A binder for this SnoaL-like domain-containing protein from Alphaproteobacteria faces a site of mixed chemistry. Phenylalanines, methionines and isoleucines make much of it oily, but aspartates and exposed backbone groups lie among them. The problem is to cover the nonpolar surface without stranding polar groups away from water.

Target sequence: MSKGDAQGIVDLFAPDGVIFDPVGSQERRGKELFDFFQGSFEAMGGFIEMRLEGEVRIAGDYGAAAFVARMTIDGQDMIVETLDVMKFDENGKIASTHNYWGATNVKAGRKPEKLA

Starting binder, a 66-residue minibinder: KISKKKLKKNAKKAKKNLKKFLKENYGEEAAKTVDSIDTDSEDALVMLAALALVFSKGQFAKAILN

Predicted structure:
């Protein structure tokens, strides 16, 4: 069990916060949300680098950001492109997030270099 | 409507938690990724949240590349 680390990500969410990741999949919330992040950590290797694409967009209670990530999953280097659209509640917690990515956004990566 | 003070407070907590997570699971170099995020910026919480949400991709990304 990742001590506090998975909880640190889950703590970004409102108690009834929901994730759609990717969009088009069933929603996850509560215990399902926690299990989702913990399960994904087991699949991921010991390397990651991430870069914001363009600018963050904020409108009212919504924020949107795009990231490109290079990571190792099950020994395979990958590039994942995602656009996440989040709604925040009055306490600044994620009430919902819709994460746009799919097959065209996953590419085989080359060996990553260290982040500068 | 959320106040700027609450956004800044949540961004600082999110940055601390995400840095700890990255350090413990991916090492010090990964953890330094969050150091450049300015928690006084109105964008910080969105950036930190989006960054953290990258870590949901592992299982499904592998399936797509098979």
């Amino acid at each position: 069990m990742s001590k506090g680390d998975a909880q640190g990500i889950v703590d970004l969410f409102a108690p009834d916060g929901v994730i759609f990741d990717p969009v088009g999949s069933q929603e996850r919330r509560g215990k399902e949300l926690f299990d989702f992040f913990q399960g994904s950590f087991e699949a991921m290797g010991g390397f990651i680098e991430m870069r914001l694409e363009g600018e963050v967009r904020i409108a009212g209670d919504y924020g949107a950001a795009a990231f490109v990530a290079r990571m190792t999953i099950d020994g395979q280097d990958m590039i994942v492109e995602t656009l996440d659209v989040m709604k925040f509640d009055e306490n600044g917690k994620i009430a919902s997030t819709h994460n746009y990515w799919g097959a065209t956004n996953v590419k085989a990566g080359r060996k990553p270099e260290k982040l500068a | 409507k959320i106040s700027k003070k609450k956004l800044k407070k949540n961004a600082k907590k999110a940055k601390k938690n995400l840095k700890k997570f990255l350090k413990e699971n991916y090492g010090e170099e990964a953890a330094k990724t969050v150091d450049s995020i300015d928690t006084d910026s109105e964008d910080a919480l969105v950036m930190l949240a989006a960054l953290a949400l990258v870590f949901s991709k592992g299982q499904f990304a592998k399936a797509i590349l098979n």

All structures and binding effects described here are computed, and none is measured. The binder's third helix makes most of the contacts, with its first helix alongside. Each trial makes one substitution in the binder and is compared with the current lead, initially the starting design.

## Trial 1: K57Y

Binder K57, in the third helix, forms a salt bridge with target D21 and lies against V80, T82 and W101. With tyrosine there, the design is inferior by the score. The ring keeps those neighbours and hydrogen-bonds to target D84, but a neutral group probably compensates two aspartates less well than a positive charge.

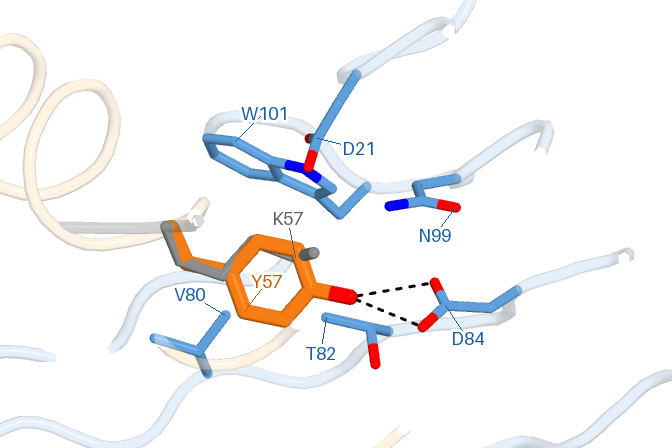
K57Y near target D21, D84 and W101, with the old side chain in gray, the new in orange and target residues in blue. Only one of the repeated predictions is pictured each time, with dashes for its possible hydrogen bonds; only those that persist from model to model count as bonds in the text.

## Trial 2: E24A

Binder E24, in the first helix, has no lasting contact with the target. Alanine leaves the score essentially unchanged and is not adopted. It only grazes target M1 and S2, so there seems little here to gain or lose.

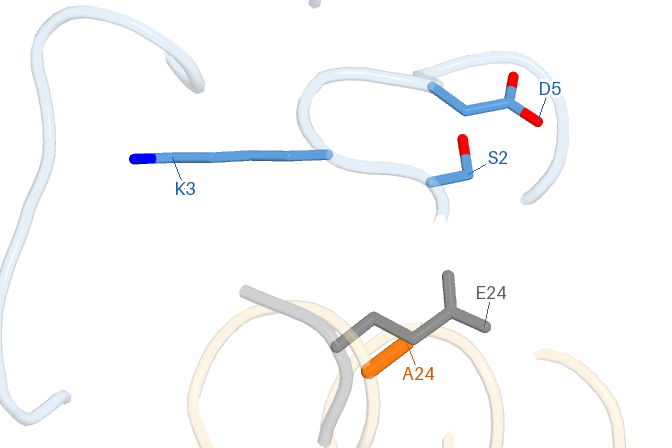
E24A beside target S2, K3 and D5.

## Trial 3: A30Q

In the binder's second helix, A30 just brushes target I48. Glutamine is expected to enhance affinity greatly, and this design becomes the current lead. The longer side chain rests on I48 and hydrogen-bonds to its backbone. An amide plausibly suits this strand because it can cover surface while satisfying an exposed polar group.

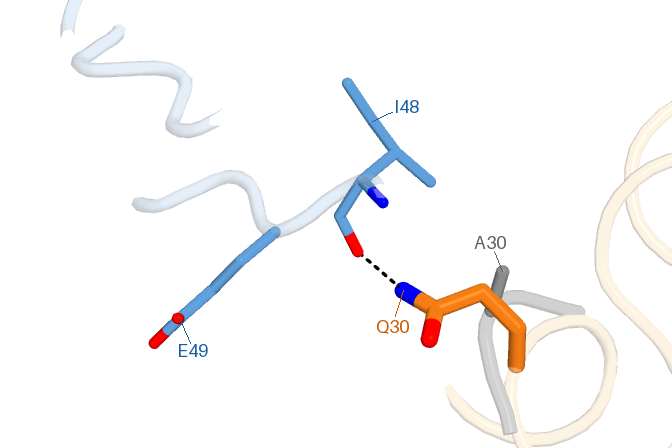
A30Q with target I48 and E49.

## Trial 4: S56G

Binder S56, in the third helix, hydrogen-bonds to target D21, touches F36 and F37, and bonds through its backbone to S40. The glycine variant is superior by the score, so the current lead now carries A30Q+S56G.

Only the backbone bond to target S40 survives, and binder Q30 also loses its hydrogen bond. Lost contacts cannot explain a gain, but glycine may relieve crowding or let the backbone settle more comfortably.

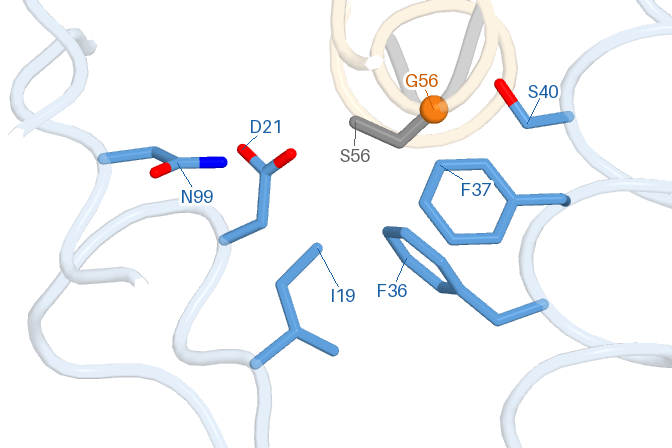
S56G among target D21, F36, F37 and S40.

## Trial 5: A50V

Binder A50, in the third helix, sits against target F67. Valine is expected to reduce affinity, and alanine stays. The new side chain reaches target M50 as well as F67, but its branching may fit poorly in a tight space, and valine is also less favorable in a helix.

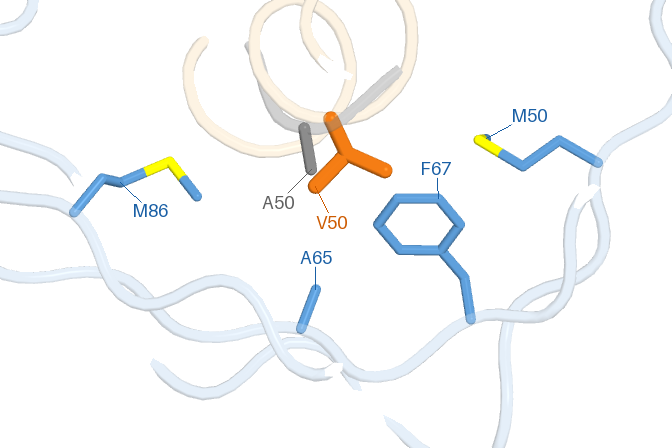
A50V near target M50, F67 and M86.

## Trial 6: G58N

Binder G58 contributes a backbone hydrogen bond to target S40. Asparagine makes the design far inferior by the score and is discarded. It bonds to S40, including its backbone, and touches target I73, so the contact pattern alone would mislead. The position may need glycine's small size or its freedom of backbone angles.

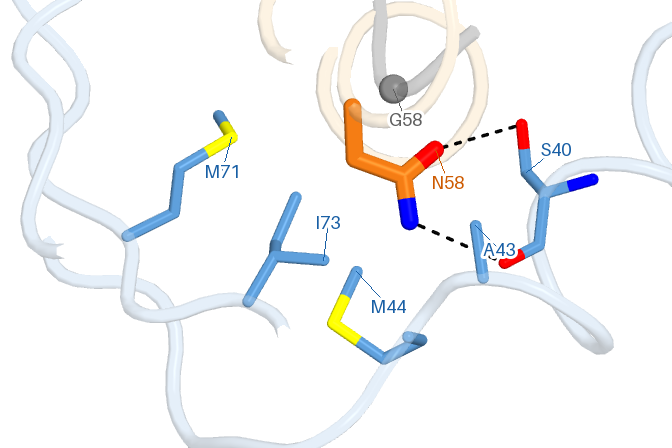
G58N with target S40, M44, M71 and I73.

## Trial 7: M47R

Early in the binder's third helix, M47 lies on target V56. Predicted affinity falls with arginine, so methionine remains. Arginine leaves V56 for target L52 and finds no salt bridge. A charge without a partner is probably a poor match for this oily patch.

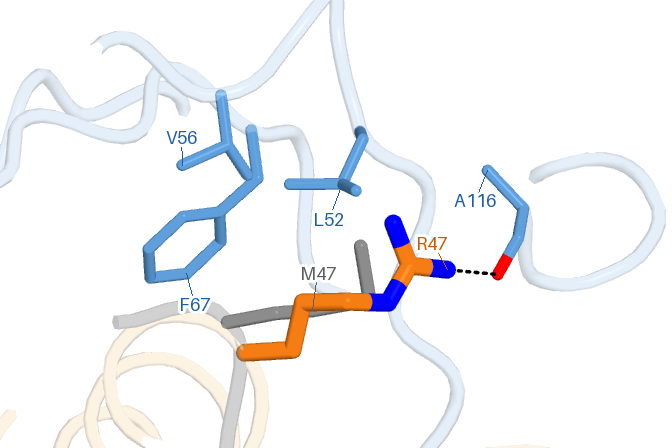
M47R near target L52, V56 and F67.

## Trial 8: F55Q

Binder F55 nestles among target I9, M44, I48 and M50, with a backbone hydrogen bond to S40. Glutamine proves inferior by the score and is dropped. The backbone bond persists, but of the four nonpolar neighbours only I9 stays in contact. A slim, polar side chain likely leaves this hollow underfilled.

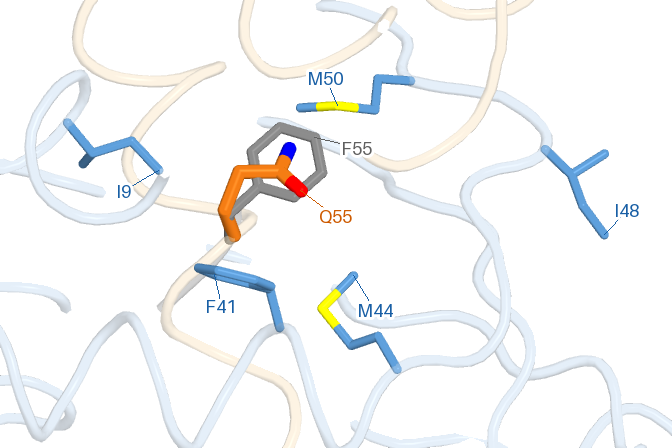
F55Q among target I9, M44, I48 and M50.

## Trial 9: F55L

Leucine now replaces the same binder phenylalanine, which spans target I9, M44, I48 and M50. The substitution is expected to reduce affinity, and the current lead stands. Leucine touches target F41 and M50 but misses the other three. Being hydrophobic is apparently insufficient without the ring's reach and shape.

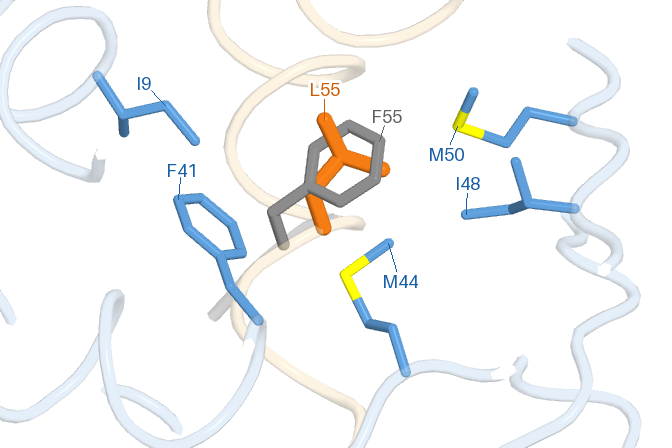
F55L with target I9, F41, M44, I48 and M50.

## Trial 10: Y26D

Binder Y26, in the first helix, covers target F41, G46, F47 and I48. By the score, aspartate is inferior, and tyrosine is retained. The short, charged side chain makes no steady target contact, so the likely cost is the loss of a broad ring over nonpolar surface.

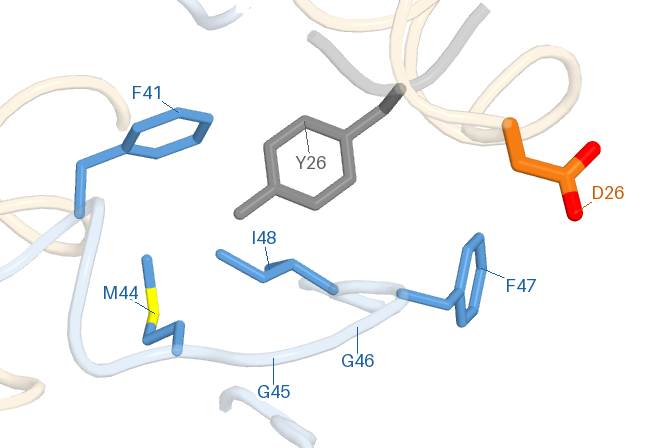
Y26D beside target F41, G46, F47 and I48.

## Trial 11: L45F

Near the start of the third helix, binder L45 contacts target F88 and G92. Phenylalanine is expected to reduce affinity sharply and is not kept. The ring holds on to F88 but trades G92 for target L12, while binder A49 loses F88 and binder N17 loses target G8. The extra bulk may push neighbouring parts of the interface apart.

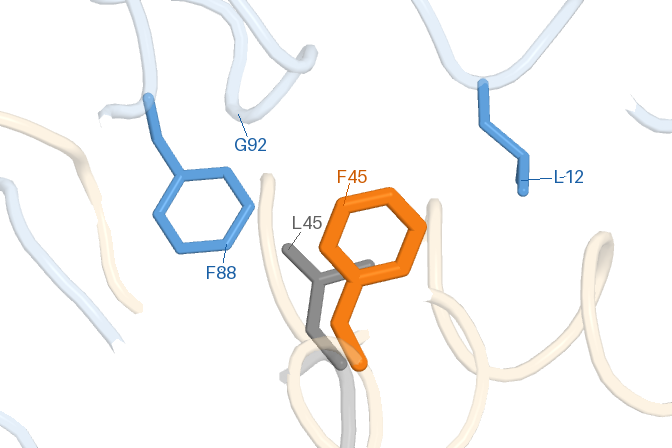
L45F near target L12, F88 and G92.

## Trial 12: F55Y

This substitution adds a hydroxyl to binder F55, the ring surrounded by target I9, M44, I48 and M50. The result is inferior by the score, so phenylalanine stays. Tyrosine retains I48 and M50 and gains target F41, but loses I9 and M44, and its hydroxyl finds no target partner. All three replacements lose M44, suggesting that phenylalanine's particular fit matters.

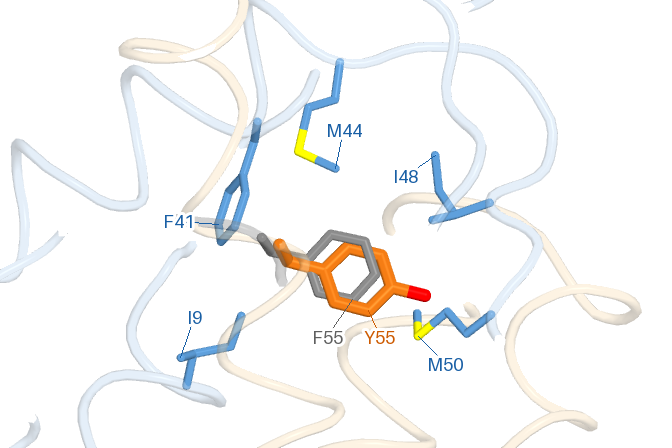
F55Y among target I9, F41, M44, I48 and M50.

## Trial 13: Q30M

In the current lead, binder Q30 rests against target I48. Methionine brings a large drop in predicted affinity, and glutamine is kept. The new side chain touches both I48 and target F47, so lack of reach is an unlikely cause. Alanine and methionine both lack the amide, which points to polar chemistry, although glutamine's hydrogen bond comes and goes between models.

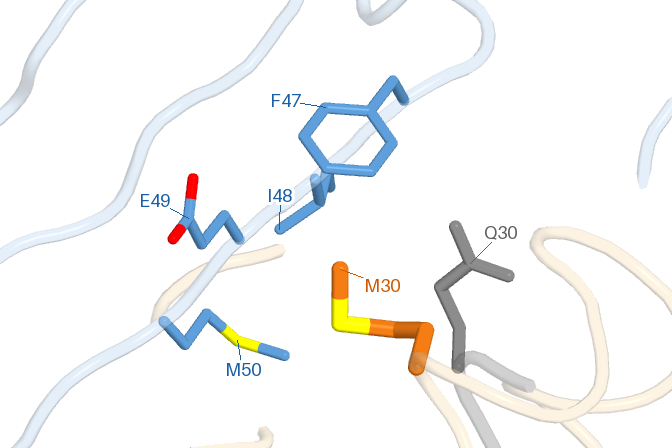
Q30M beside target F47, I48, E49 and M50.

## Trial 14: L53K

Binder L53 projects from the third helix toward target F13, F37, D84, M86 and T97. The lysine design is much inferior by the score and is set aside.

Lysine forms a salt bridge with target D84 and hydrogen bonds with T97 and N99, but gives up F13, F37 and M86. Burying a charge means stripping away its water, and the new bonds probably cannot repay both that cost and the lost nonpolar contact.

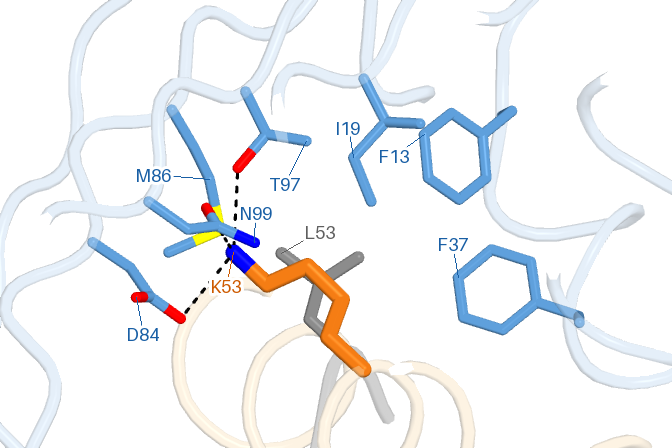
L53K among target F13, F37, D84, M86, T97 and N99.

## Trial 15: I2Y

Binder I2, in the N-terminal loop, leans on target E90 and G92. Tyrosine is expected to reduce affinity and is not carried forward. It keeps E90 and hydrogen-bonds to the backbone of target D89 and G92. These contacts do not explain the decline, though bonds at an exposed edge often gain little over bonds to water.

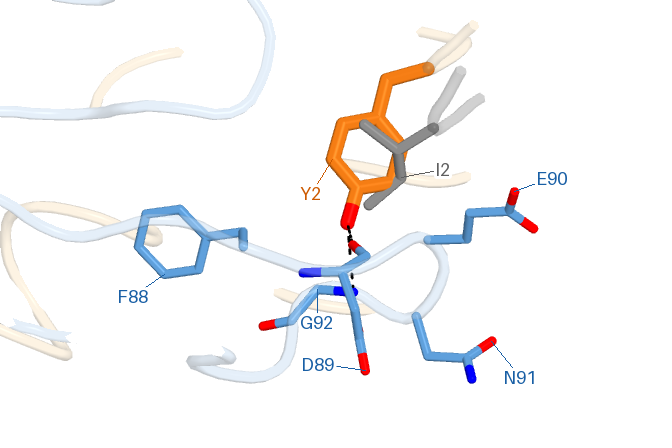
I2Y beside target D89, E90, N91 and G92.

## Trial 16: K62Y

Toward the binder's C-terminus, K62 touches target I73 and forms a salt bridge with D74. Tyrosine comes out inferior by the score, leaving lysine in place. The ring keeps both neighbours and adds target Q76 and M78, but cannot form the ion pair. As at binder position 57, charge seems to be worth more than aromatic surface.

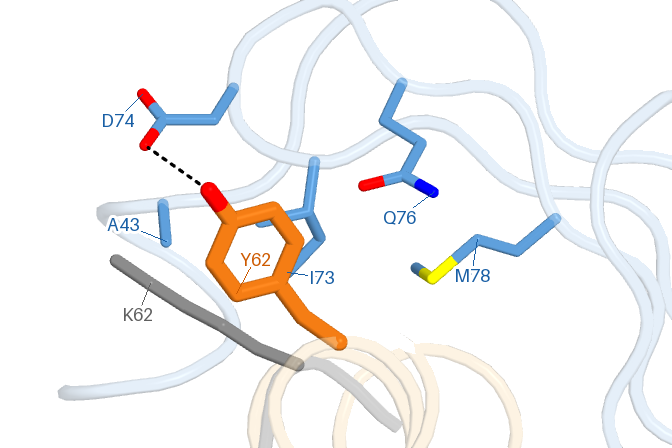
K62Y near target I73, D74, Q76 and M78.

## Trial 17: L51F

Binder L51, in the third helix, fits against target M50 and F67. Enlarging it to phenylalanine is expected to reduce affinity, so the current lead holds. The ring meets the same two residues. The contacts offer no clear cause, but the added volume may be awkward where leucine already fills the space.

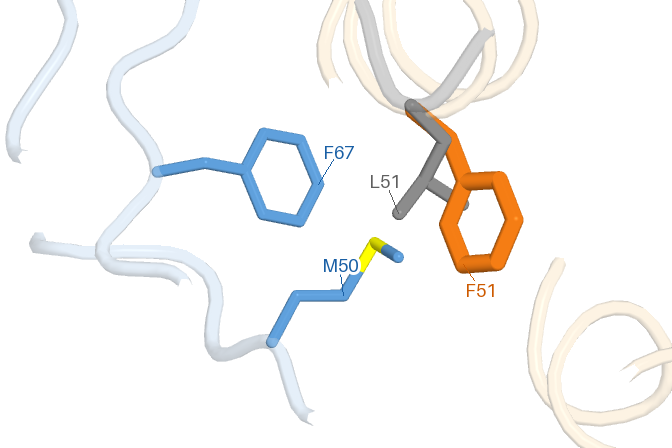
L51F with target M50 and F67.

## Trial 18: A52F

Binder A52, also in the third helix, touches target I9. With phenylalanine the score is about level, and alanine is retained. The ring adds target G8, while binder F21 loses I9 and binder N25 and Y26 lose target F41. Gains and losses may simply cancel.

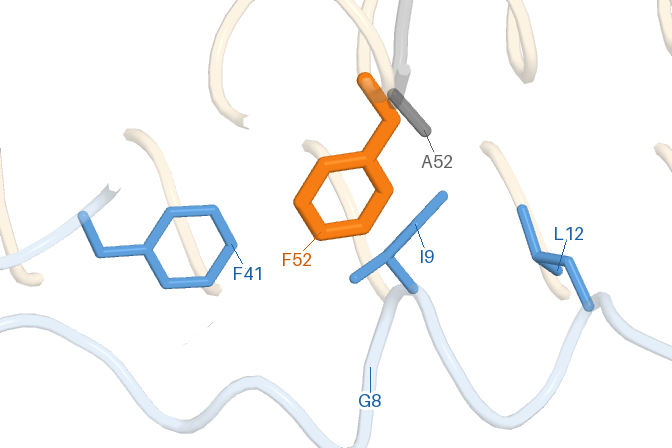
A52F near target G8, I9, L12 and F41.

## Trial 19: G56P

Binder G56 meets the target through a backbone hydrogen bond to S40. Proline is expected to reduce affinity severely and is rejected. It restores contact with target F36 and F37, but the bond to S40 disappears. Proline has no backbone NH and a rigid ring, so it likely disturbs the local geometry. Both serine and proline touch those phenylalanines and trail glycine, consistent with limited room.

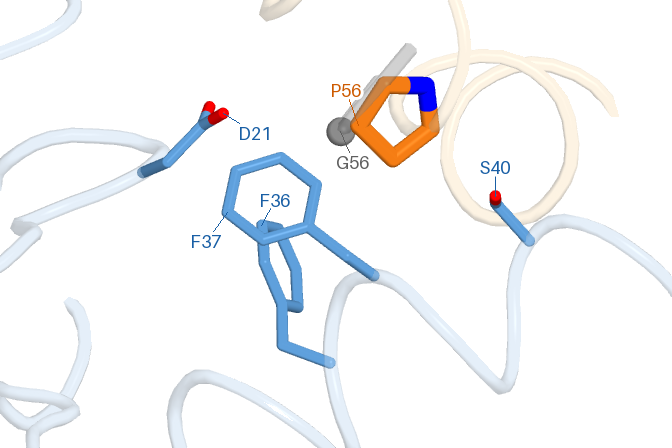
G56P among target D21, F36, F37 and S40.

## What this target asks of a binder

The best design overall carries A30Q+S56G. It is far superior to the start by the score, and its interface is predicted with confidence.

Final binder: KISKKKLKKNAKKAKKNLKKFLKENYGEEQAKTVDSIDTDSEDALVMLAALALVFGKGQFAKAILN

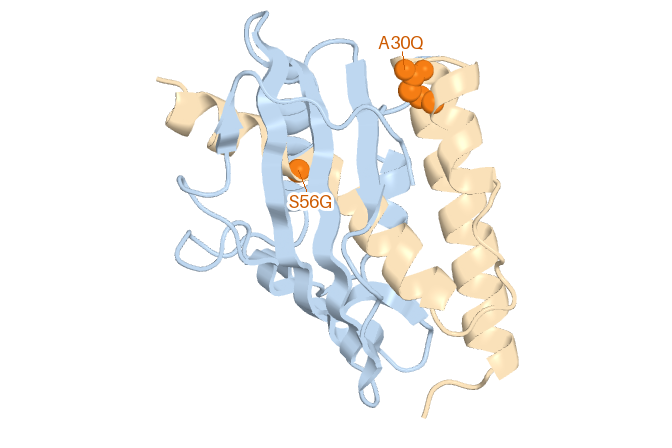
The final complex, with the target in pale blue, the binder in pale orange and side chains that differ from the start as orange spheres.

The predictions favor a third helix with closely fitted nonpolar side chains. On the binder, that means leucine at 45 against target F88, methionine at 47 on V56, alanine at 50 and leucine at 51 against F67, leucine at 53 among F13, F37 and M86, and phenylalanine at 55 among I9, M44, I48 and M50. In the first helix, binder Y26 covers target F41 and F47.

They also favor a few well-placed polar features: glutamine at binder position 30 beside target I48, and lysines at binder positions 57 and 62, facing target D21 and D84 in the first case and D74 in the second. Glycines at binder positions 56 and 58 bond to target S40 through the backbone. Binder positions 24 and 52 appear more tolerant, each on the evidence of one substitution.

The changes to avoid, by these predictions, are extra bulk at binder positions 45, 50 and 51, charge at 26, 47 or 53, tyrosine in place of either lysine or of I2, and side chains at the two glycines. A new contact or hydrogen bond is no guarantee of better predicted affinity, so weigh it against the space, solvation and existing interactions it costs.